Side-chain substitutions in a nanobody against a Vibrio phage tail protein

The target, a Vibrio phage tail protein or one domain of it: MLKHFISSTTGEYIKSEQLAVKMGFTTSQSLPEVELAENEYFAMLDADGKVQYWPDDANCTWQVKTRFEKVSAYNKADRVTKIFDDHSLVTDDFTLKAPNTQFDVWDEALDNWQTDLQAQYEAEVQRVTNIRESLYAQIVDRLNNEAKMIRRVEGNEAKAAEYEAQADAAYLKIRADNPWPVAPITE

The starting binder, a nanobody: EVQLVESGGRLVRTGGSLRLSCAASGFKFSMFAMGWFRQAPGKEREVVAAINRNGDSTTHASFVKGRFTISRDNAKNTVYLQMNSLKPEDTAVYYCAAGDLRYSADPELWDYWGQGTQVTVSS

Co-folded model of the target and the binder:
Amino acid sequence: MLKHFISSTTGEYIKSEQLAVKMGFTTSQSLPEVELAENEYFAMLDADGKVQYWPDDANCTWQVKTRFEKVSAYNKADRVTKIFDDHSLVTDDFTLKAPNTQFDVWDEALDNWQTDLQAQYEAEVQRVTNIRESLYAQIVDRLNNEAKMIRRVEGNEAKAAEYEAQADAAYLKIRADNPWPVAPITE
Amino acid sequence: EVQLVESGGRLVRTGGSLRLSCAASGFKFSMFAMGWFRQAPGKEREVVAAINRNGDSTTHASFVKGRFTISRDNAKNTVYLQMNSLKPEDTAVYYCAAGDLRYSADPELWDYWGQGTQVTVSS
Repeated sequence: MLKHFISSTTGEYIKSEQLAVKMGFTTSQSLPEVELAENEYFAMLDADGKVQYWPDDANCTWQVKTRFEKVSAYNKADRVTKIFDDHSLVTDDFTLKAPNTQFDVWDEALDNWQTDLQAQYEAEVQRVTNIRESLYAQIVDRLNNEAKMIRRVEGNEAKAAEYEAQADAAYLKIRADNPWPVAPITE
Repeated sequence: EVQLVESGGRLVRTGGSLRLSCAASGFKFSMFAMGWFRQAPGKEREVVAAINRNGDSTTHASFVKGRFTISRDNAKNTVYLQMNSLKPEDTAVYYCAAGDLRYSADPELWDYWGQGTQVTVSS
């Protein structure tokens, strides 16, 4: 017997299978020969719009329902996201186009985001500065301070020089691993 | 484009004073250490003075012995070298440089360089 499975919560059509046994949330009623729009679906519901465990025993019928799909849109002035219940409800001060960066500014003439490259560059310089400063304090400055104590207290120039060489190597590695960004062209 | 432009180099007599300026553009000046280097004919480029990004820590080469003072103005994107009690040995091309938060005497560890300004100290 061909049975159509429905959602226990919405009555929405899920799939069809051949079944030998009666199962809850299934119907033998043929799907309507109606072409659905992109946002429409069939649901097996009673006269009150409710899903029933035994739809065929409860006088349920296939009904065409419209699906609203929530969408995220972005405020053109501040990039703040707002969820609308459907794309048709998005107001003109919002766009469906996601900004690529926090430095994007809306351009009405282009109907798109444009990145403020100078602001992005300045933020990247700050990010690299913070990373380098943290690593210099943790590694380079510690090794140099140890070298100073070794030279002053132990009188061991060779060991102090070895610590200084390690500090220099760390300094060069930190710079190589965290390069300065390239400044944008200002023309 | 990063630019460092030195100015103020000229001929002065022994014992005179001179102030060099370096105008910076094309990068975030306040995030860089700044330095002055010099190179006399037939000699290697050597560090004269360096200053950290906010100006509260300076280093001067021993051969200037308190005669030179580095300073910076982050609002004007400019670094200065005040040169007093000038000697003929101070004759050189003076270069402005921008570098990392931990400045070095090694010129190869500095990121950006100016074209230089000539200082000549006569007897």

The site is mostly helical, taking in target residues from Tyr121 to Asp141 and from Asp168 to Arg175, along with Trp180 in a loop. From the binder's CDR1 loop, Lys28, Met31 and Phe32 together cover the target's Glu122, Val125, Gln126, Thr129 and Trp180. CDR3 meets a mixture of charged and aromatic target residues, including Arg132, Glu133, Tyr136, Asp141, Tyr171 and Arg175. Numbering is sequential along each chain and follows no antibody scheme.

All structures and binding effects here are computed, not measured, and reflect how a structure prediction model rates the interface. Each step makes one substitution in the template, the best binder so far, and is compared with it.

The first step changes Gly99 to Met in CDR3, and the variant is predicted to bind better. Glycine has no consistent partner, whereas methionine rests against the target's Tyr171, whose ring plausibly suits a flexible, nonpolar side chain. Other contacts shift too: the binder's Asp100 gains a hydrogen bond to that tyrosine, while its Arg102 stops packing there. Met99 enters the template.

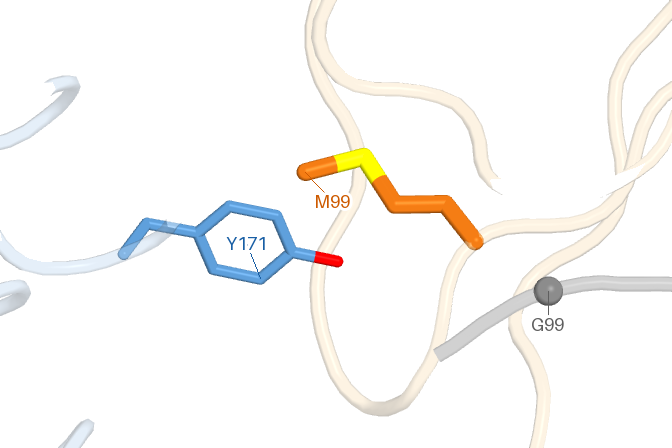
Gly99 to Met beside target Tyr171, with the old residue in gray, the new side chain in orange and the target in blue. Here and below, any dashes link polar atoms that lie close in one sampled model; the discussion ignores those that don't recur across predictions.

Leu109 to Phe is predicted to bind far worse. The leucine lies against the target's Asp168, Tyr171 and Leu172 and makes a backbone hydrogen bond to Arg175. With phenylalanine, the model cannot place the binder reliably. Both residues are hydrophobic, so the trouble may be the size and shape of the ring. Leu109 stays.

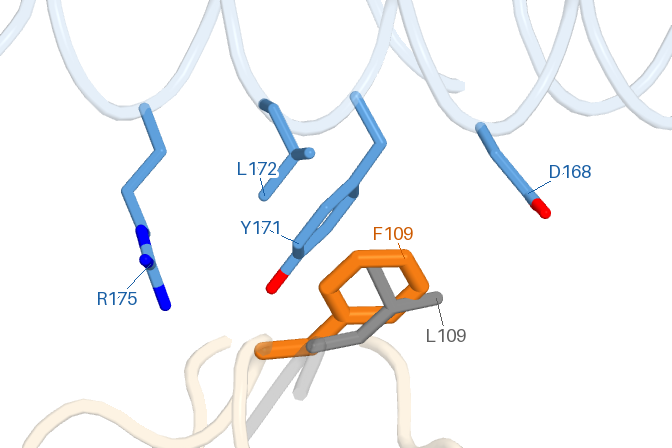
Leu109 to Phe, with target Asp168, Tyr171, Leu172 and Arg175.

Changing Asp111 to Glu gives a design that is predicted to bind better. Aspartate both packs against the target's Arg175 and forms a salt bridge with it. Glutamate keeps only the packing, while the binder's Asp100 gains a backbone hydrogen bond to target Tyr171. The extra methylene may let the loop settle more favorably without altering its charge. Glu111 is carried forward.

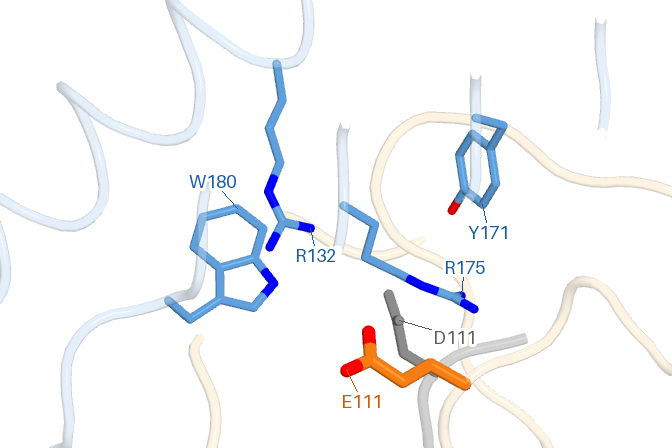
Asp111 to Glu, with target Arg132, Tyr171, Arg175 and Trp180.

With Trp110 to Ser, the nanobody is predicted to bind much worse. The tryptophan only grazes the target's Arg175, yet the serine variant has no dependable bound pose. So slight a contact does not explain the loss, and the large ring may instead support the shape of CDR3. The template keeps Trp110.

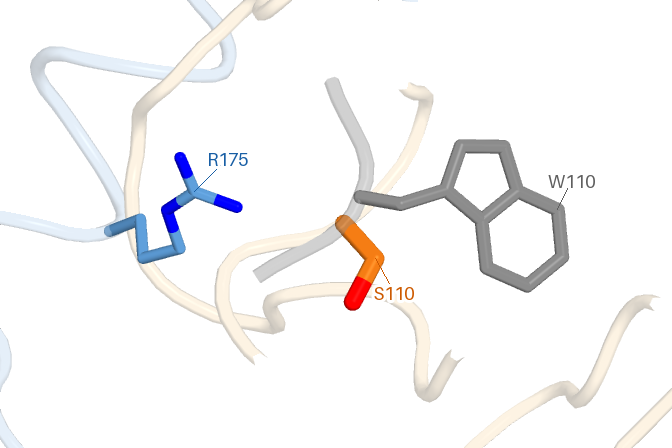
Trp110 to Ser, overlaid on the template's pose, with target Arg175.

Next comes Arg102 to Asn, which is predicted to bind far worse. Arginine forms salt bridges with the target's Glu133 and Asp141 and leans on Tyr136. Asparagine, shorter and neutral, holds none of these, and the binder's Asp100 and Leu101 also lose contacts. Binder Arg53 picks up a salt bridge to Glu133, apparently too little to compensate. Arg102 is retained.

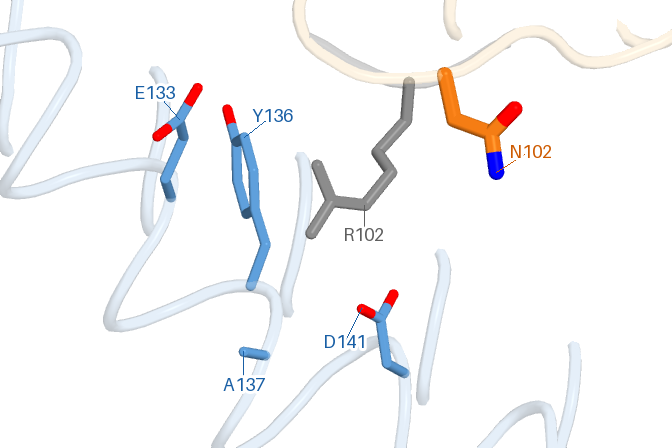
Arg102 to Asn, with target Glu133, Tyr136, Ala137 and Asp141.

In CDR2, Arg53 to Thr is predicted to bind about as well as the template. Neither side chain engages the target consistently in this comparison, which probably explains why a change in both size and charge matters so little. The substitution is not adopted.

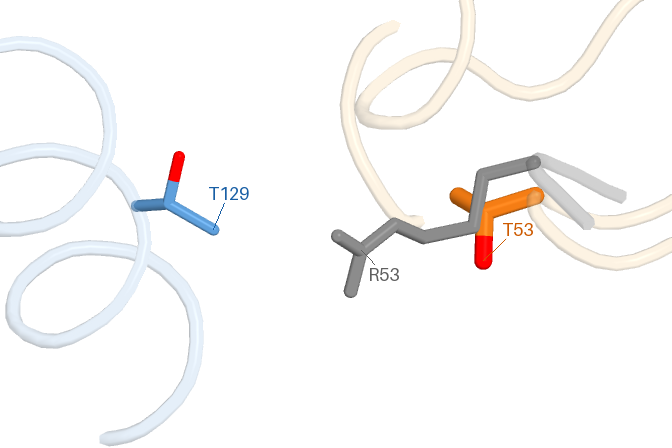
Arg53 to Thr, with target Thr129.

The step from Asp100 to Gly yields a variant predicted to bind better. The aspartate is well connected: it packs against the target's Arg132, Tyr136 and Trp180, forms a salt bridge with Arg132, and hydrogen bonds to Tyr136 and Tyr171. Glycine keeps only the backbone hydrogen bond to Tyr171. However, binder Leu101 now reaches target Trp180, and binder Arg102 regains its packing on Tyr171. Removing the side chain may let these neighbors sit closer, and may spare the cost of stripping water from a carboxylate. Gly100 joins the template.

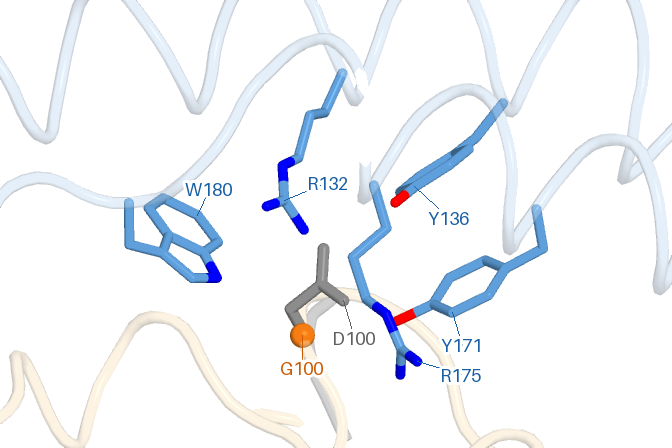
Asp100 to Gly, with target Arg132, Tyr136, Tyr171, Arg175 and Trp180.

Glu108 to Trp leaves predicted binding essentially unchanged. Glutamate just brushes the target's Leu172 and Arg175, and tryptophan adds only an equally faint touch on Asp168, while binder Leu101 loses its packing against target Glu133. A large hydrophobic group seems to earn little at the rim of the interface. Glu108 remains.

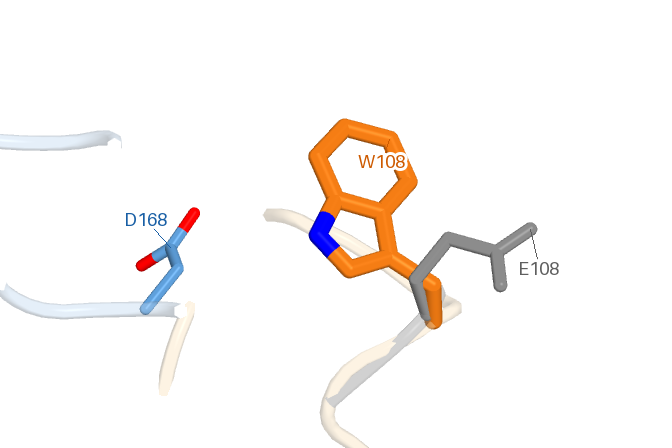
Glu108 to Trp, with target Asp168.

Arg102 to Ser is predicted to bind worse. Serine gives up the salt bridges to the target's Glu133 and Asp141 and the packing on Tyr136 and Tyr171, and binder Gly100 loses its backbone hydrogen bond. New contacts from binder Leu109 to target Tyr171 and from binder Glu111 to target Arg132 may soften the loss. As with asparagine, a short neutral side chain appears unable to serve this acidic patch. The arginine stays.

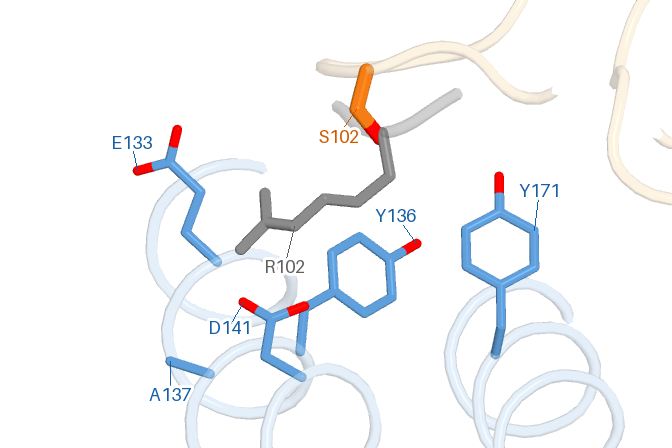
Arg102 to Ser, with target Glu133, Tyr136, Ala137, Asp141 and Tyr171.

After Glu111 to Val, the design is predicted to bind far worse. Glutamate lies along the target's Arg175, whereas the valine variant cannot be positioned with any confidence. Valine removes a negative charge beside a positive target residue and branches close to the backbone, and either change could be responsible. Glu111 is kept.

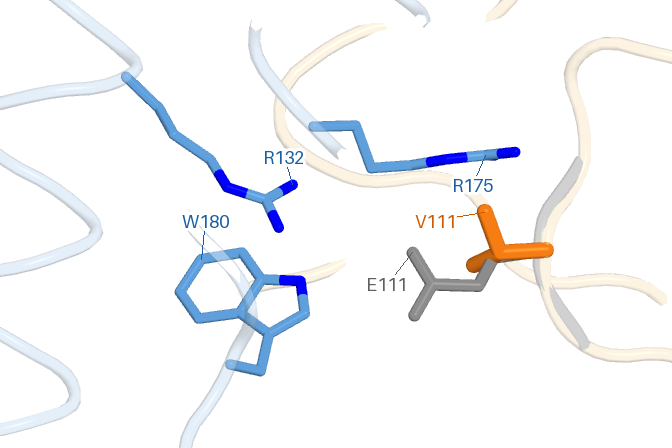
Glu111 to Val, overlaid on the template's pose, with target Arg132, Arg175 and Trp180.

In CDR1, Phe32 to Ser is predicted to bind much worse. The phenyl ring sits against the target's Trp180, and serine finds no lasting contact. The losses spread: binder Met31 leaves target Val125, and binder Gly100 and Arg102 lose their hold on target Tyr171, although binder Leu109 gains packing there. The aromatic pairing probably helps seat both loops, and it remains in the template.

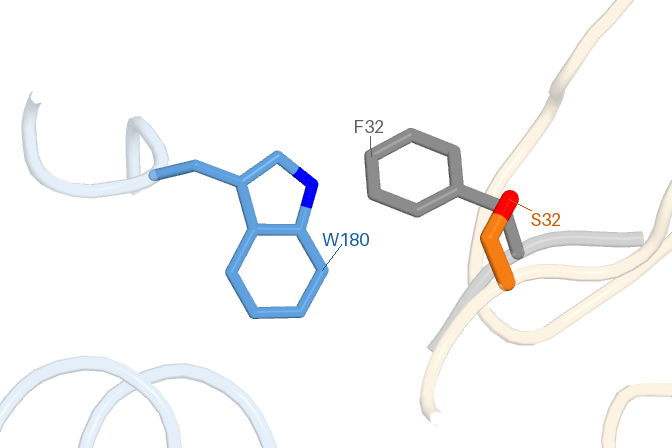
Phe32 to Ser, with target Trp180.

Trp110 to His produces a nanobody predicted to bind far worse. The tryptophan again has only a glancing contact with target Arg175, and again its replacement leaves no reliable pose. If its role is to brace the loop, a smaller, more polar aromatic ring seems insufficient, just as serine is. Trp110 stays.

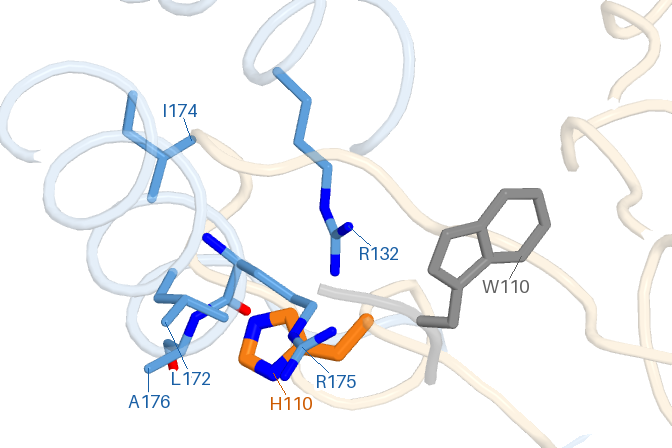
Trp110 to His, overlaid on the template's pose, with target Arg132, Leu172, Ile174, Arg175 and Ala176.

With Glu111 to Tyr, the variant is predicted to bind much worse. In place of glutamate's packing on target Arg175, there is no trustworthy complex to inspect. Small valine and large tyrosine both fare badly, while both acids give a bound pose, which suggests that charge matters more here than size. The template is unchanged.

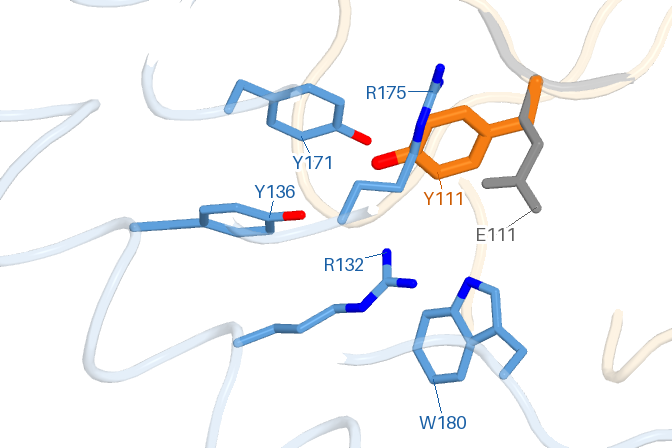
Glu111 to Tyr, overlaid on the template's pose, with target Arg132, Tyr136, Tyr171, Arg175 and Trp180.

Gly100 to Met is predicted to bind far worse. Methionine preserves the backbone hydrogen bond to the target's Tyr171 and adds packing on Thr129, Arg132 and Trp180. In CDR1, however, binder Lys28 loses its backbone hydrogen bond to target Tyr121 and its packing and salt bridge with Glu122. Bulk at position 100 may shift the whole binder, a reading that also fits glycine's advantage over aspartate. Gly100 is retained.

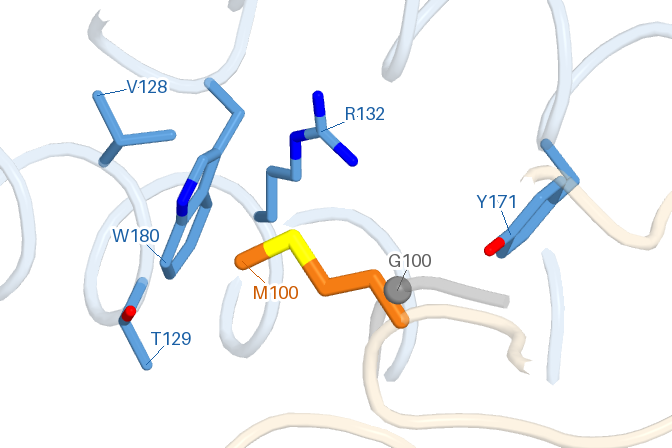
Gly100 to Met, with target Val128, Thr129, Arg132, Tyr171 and Trp180.

Changing Met99 to Val gives a design predicted to bind much worse. Methionine packs against the target's Tyr171, while valine merely skims it and Arg175. The binder's contacts with that tyrosine rearrange: Gly100 loses its backbone hydrogen bond, Arg102 trades packing for a backbone hydrogen bond, and Leu109 moves in. Since glycine also fails to engage the ring, reach is the likely requirement. Met99 stays.

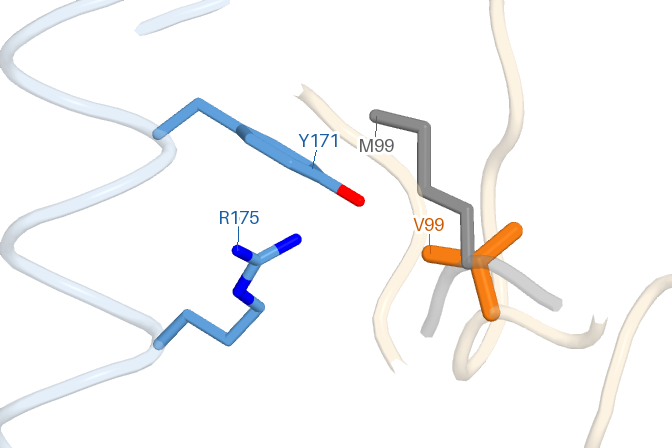
Met99 to Val, with target Tyr171 and Arg175.

Tyr112 to Phe is predicted to bind about the same. Tyrosine scarcely meets the target's Trp180, and phenylalanine has no regular contact. Binder Leu109 and Glu111 gain interactions with target Tyr171, Arg132 and Trp180, while binder Leu101 slips off target Glu133, with no clear net effect. The hydroxyl appears dispensable, but the template keeps Tyr112.

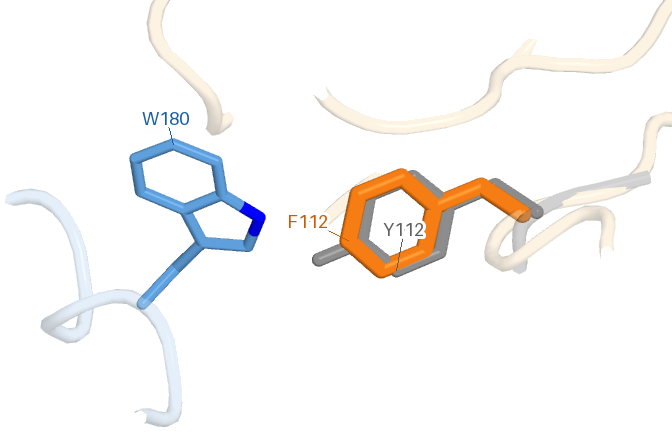
Tyr112 to Phe, with target Trp180.

The best design of the series combines Gly99 to Met, Asp100 to Gly and Asp111 to Glu. It is predicted to bind far better than the starting nanobody, and its interface is modelled with confidence.

Its sequence: EVQLVESGGRLVRTGGSLRLSCAASGFKFSMFAMGWFRQAPGKEREVVAAINRNGDSTTHASFVKGRFTISRDNAKNTVYLQMNSLKPEDTAVYYCAAMGLRYSADPELWEYWGQGTQVTVSS

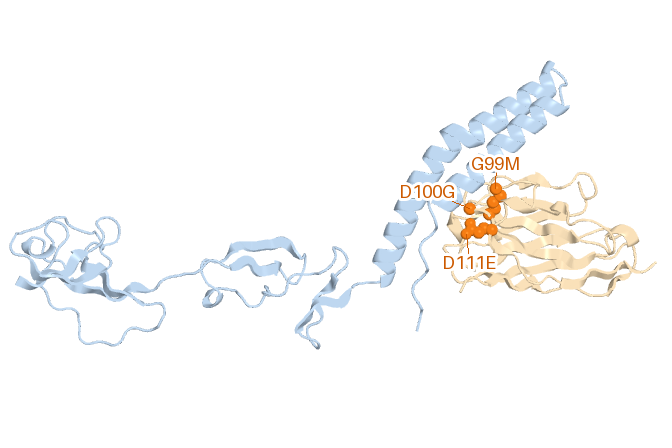
The whole final complex, with the target in pale blue, the binder in pale orange and the side chains that differ from the start as orange spheres.

Against this target, the predictions favor an interface centered on binder positions 99 to 102. They prefer a long, flexible hydrophobic side chain at 99 to reach target Tyr171, and glycine at 100, whose backbone bonds to the same residue. At 102 they favor arginine, which spans the target's Glu133 and Asp141 and lies on its tyrosines. Around this core they favor an aromatic ring at 32 against target Trp180, leucine at 109 against target Asp168 and Leu172, tryptophan at 110, and an acid at 111 beside target Arg175, preferably glutamate.

The binder's Lys28, Met31 and Leu101 also carry contacts, though no substitution tests them, and its Asp106 sits near the like-charged target Asp168, a possible and untested weakness. Binder positions 53, 108 and 112 tolerate the changes tried, although Arg53 does pair with target Glu133 in the final model.

The predictions argue against bulk at 100, phenylalanine at 109, short side chains at 32, 99 and 102, smaller replacements for Trp110, and uncharged residues at 111. They favor side chains that let CDR1 and CDR3 sit on the target together, even when another residue would make more contacts of its own.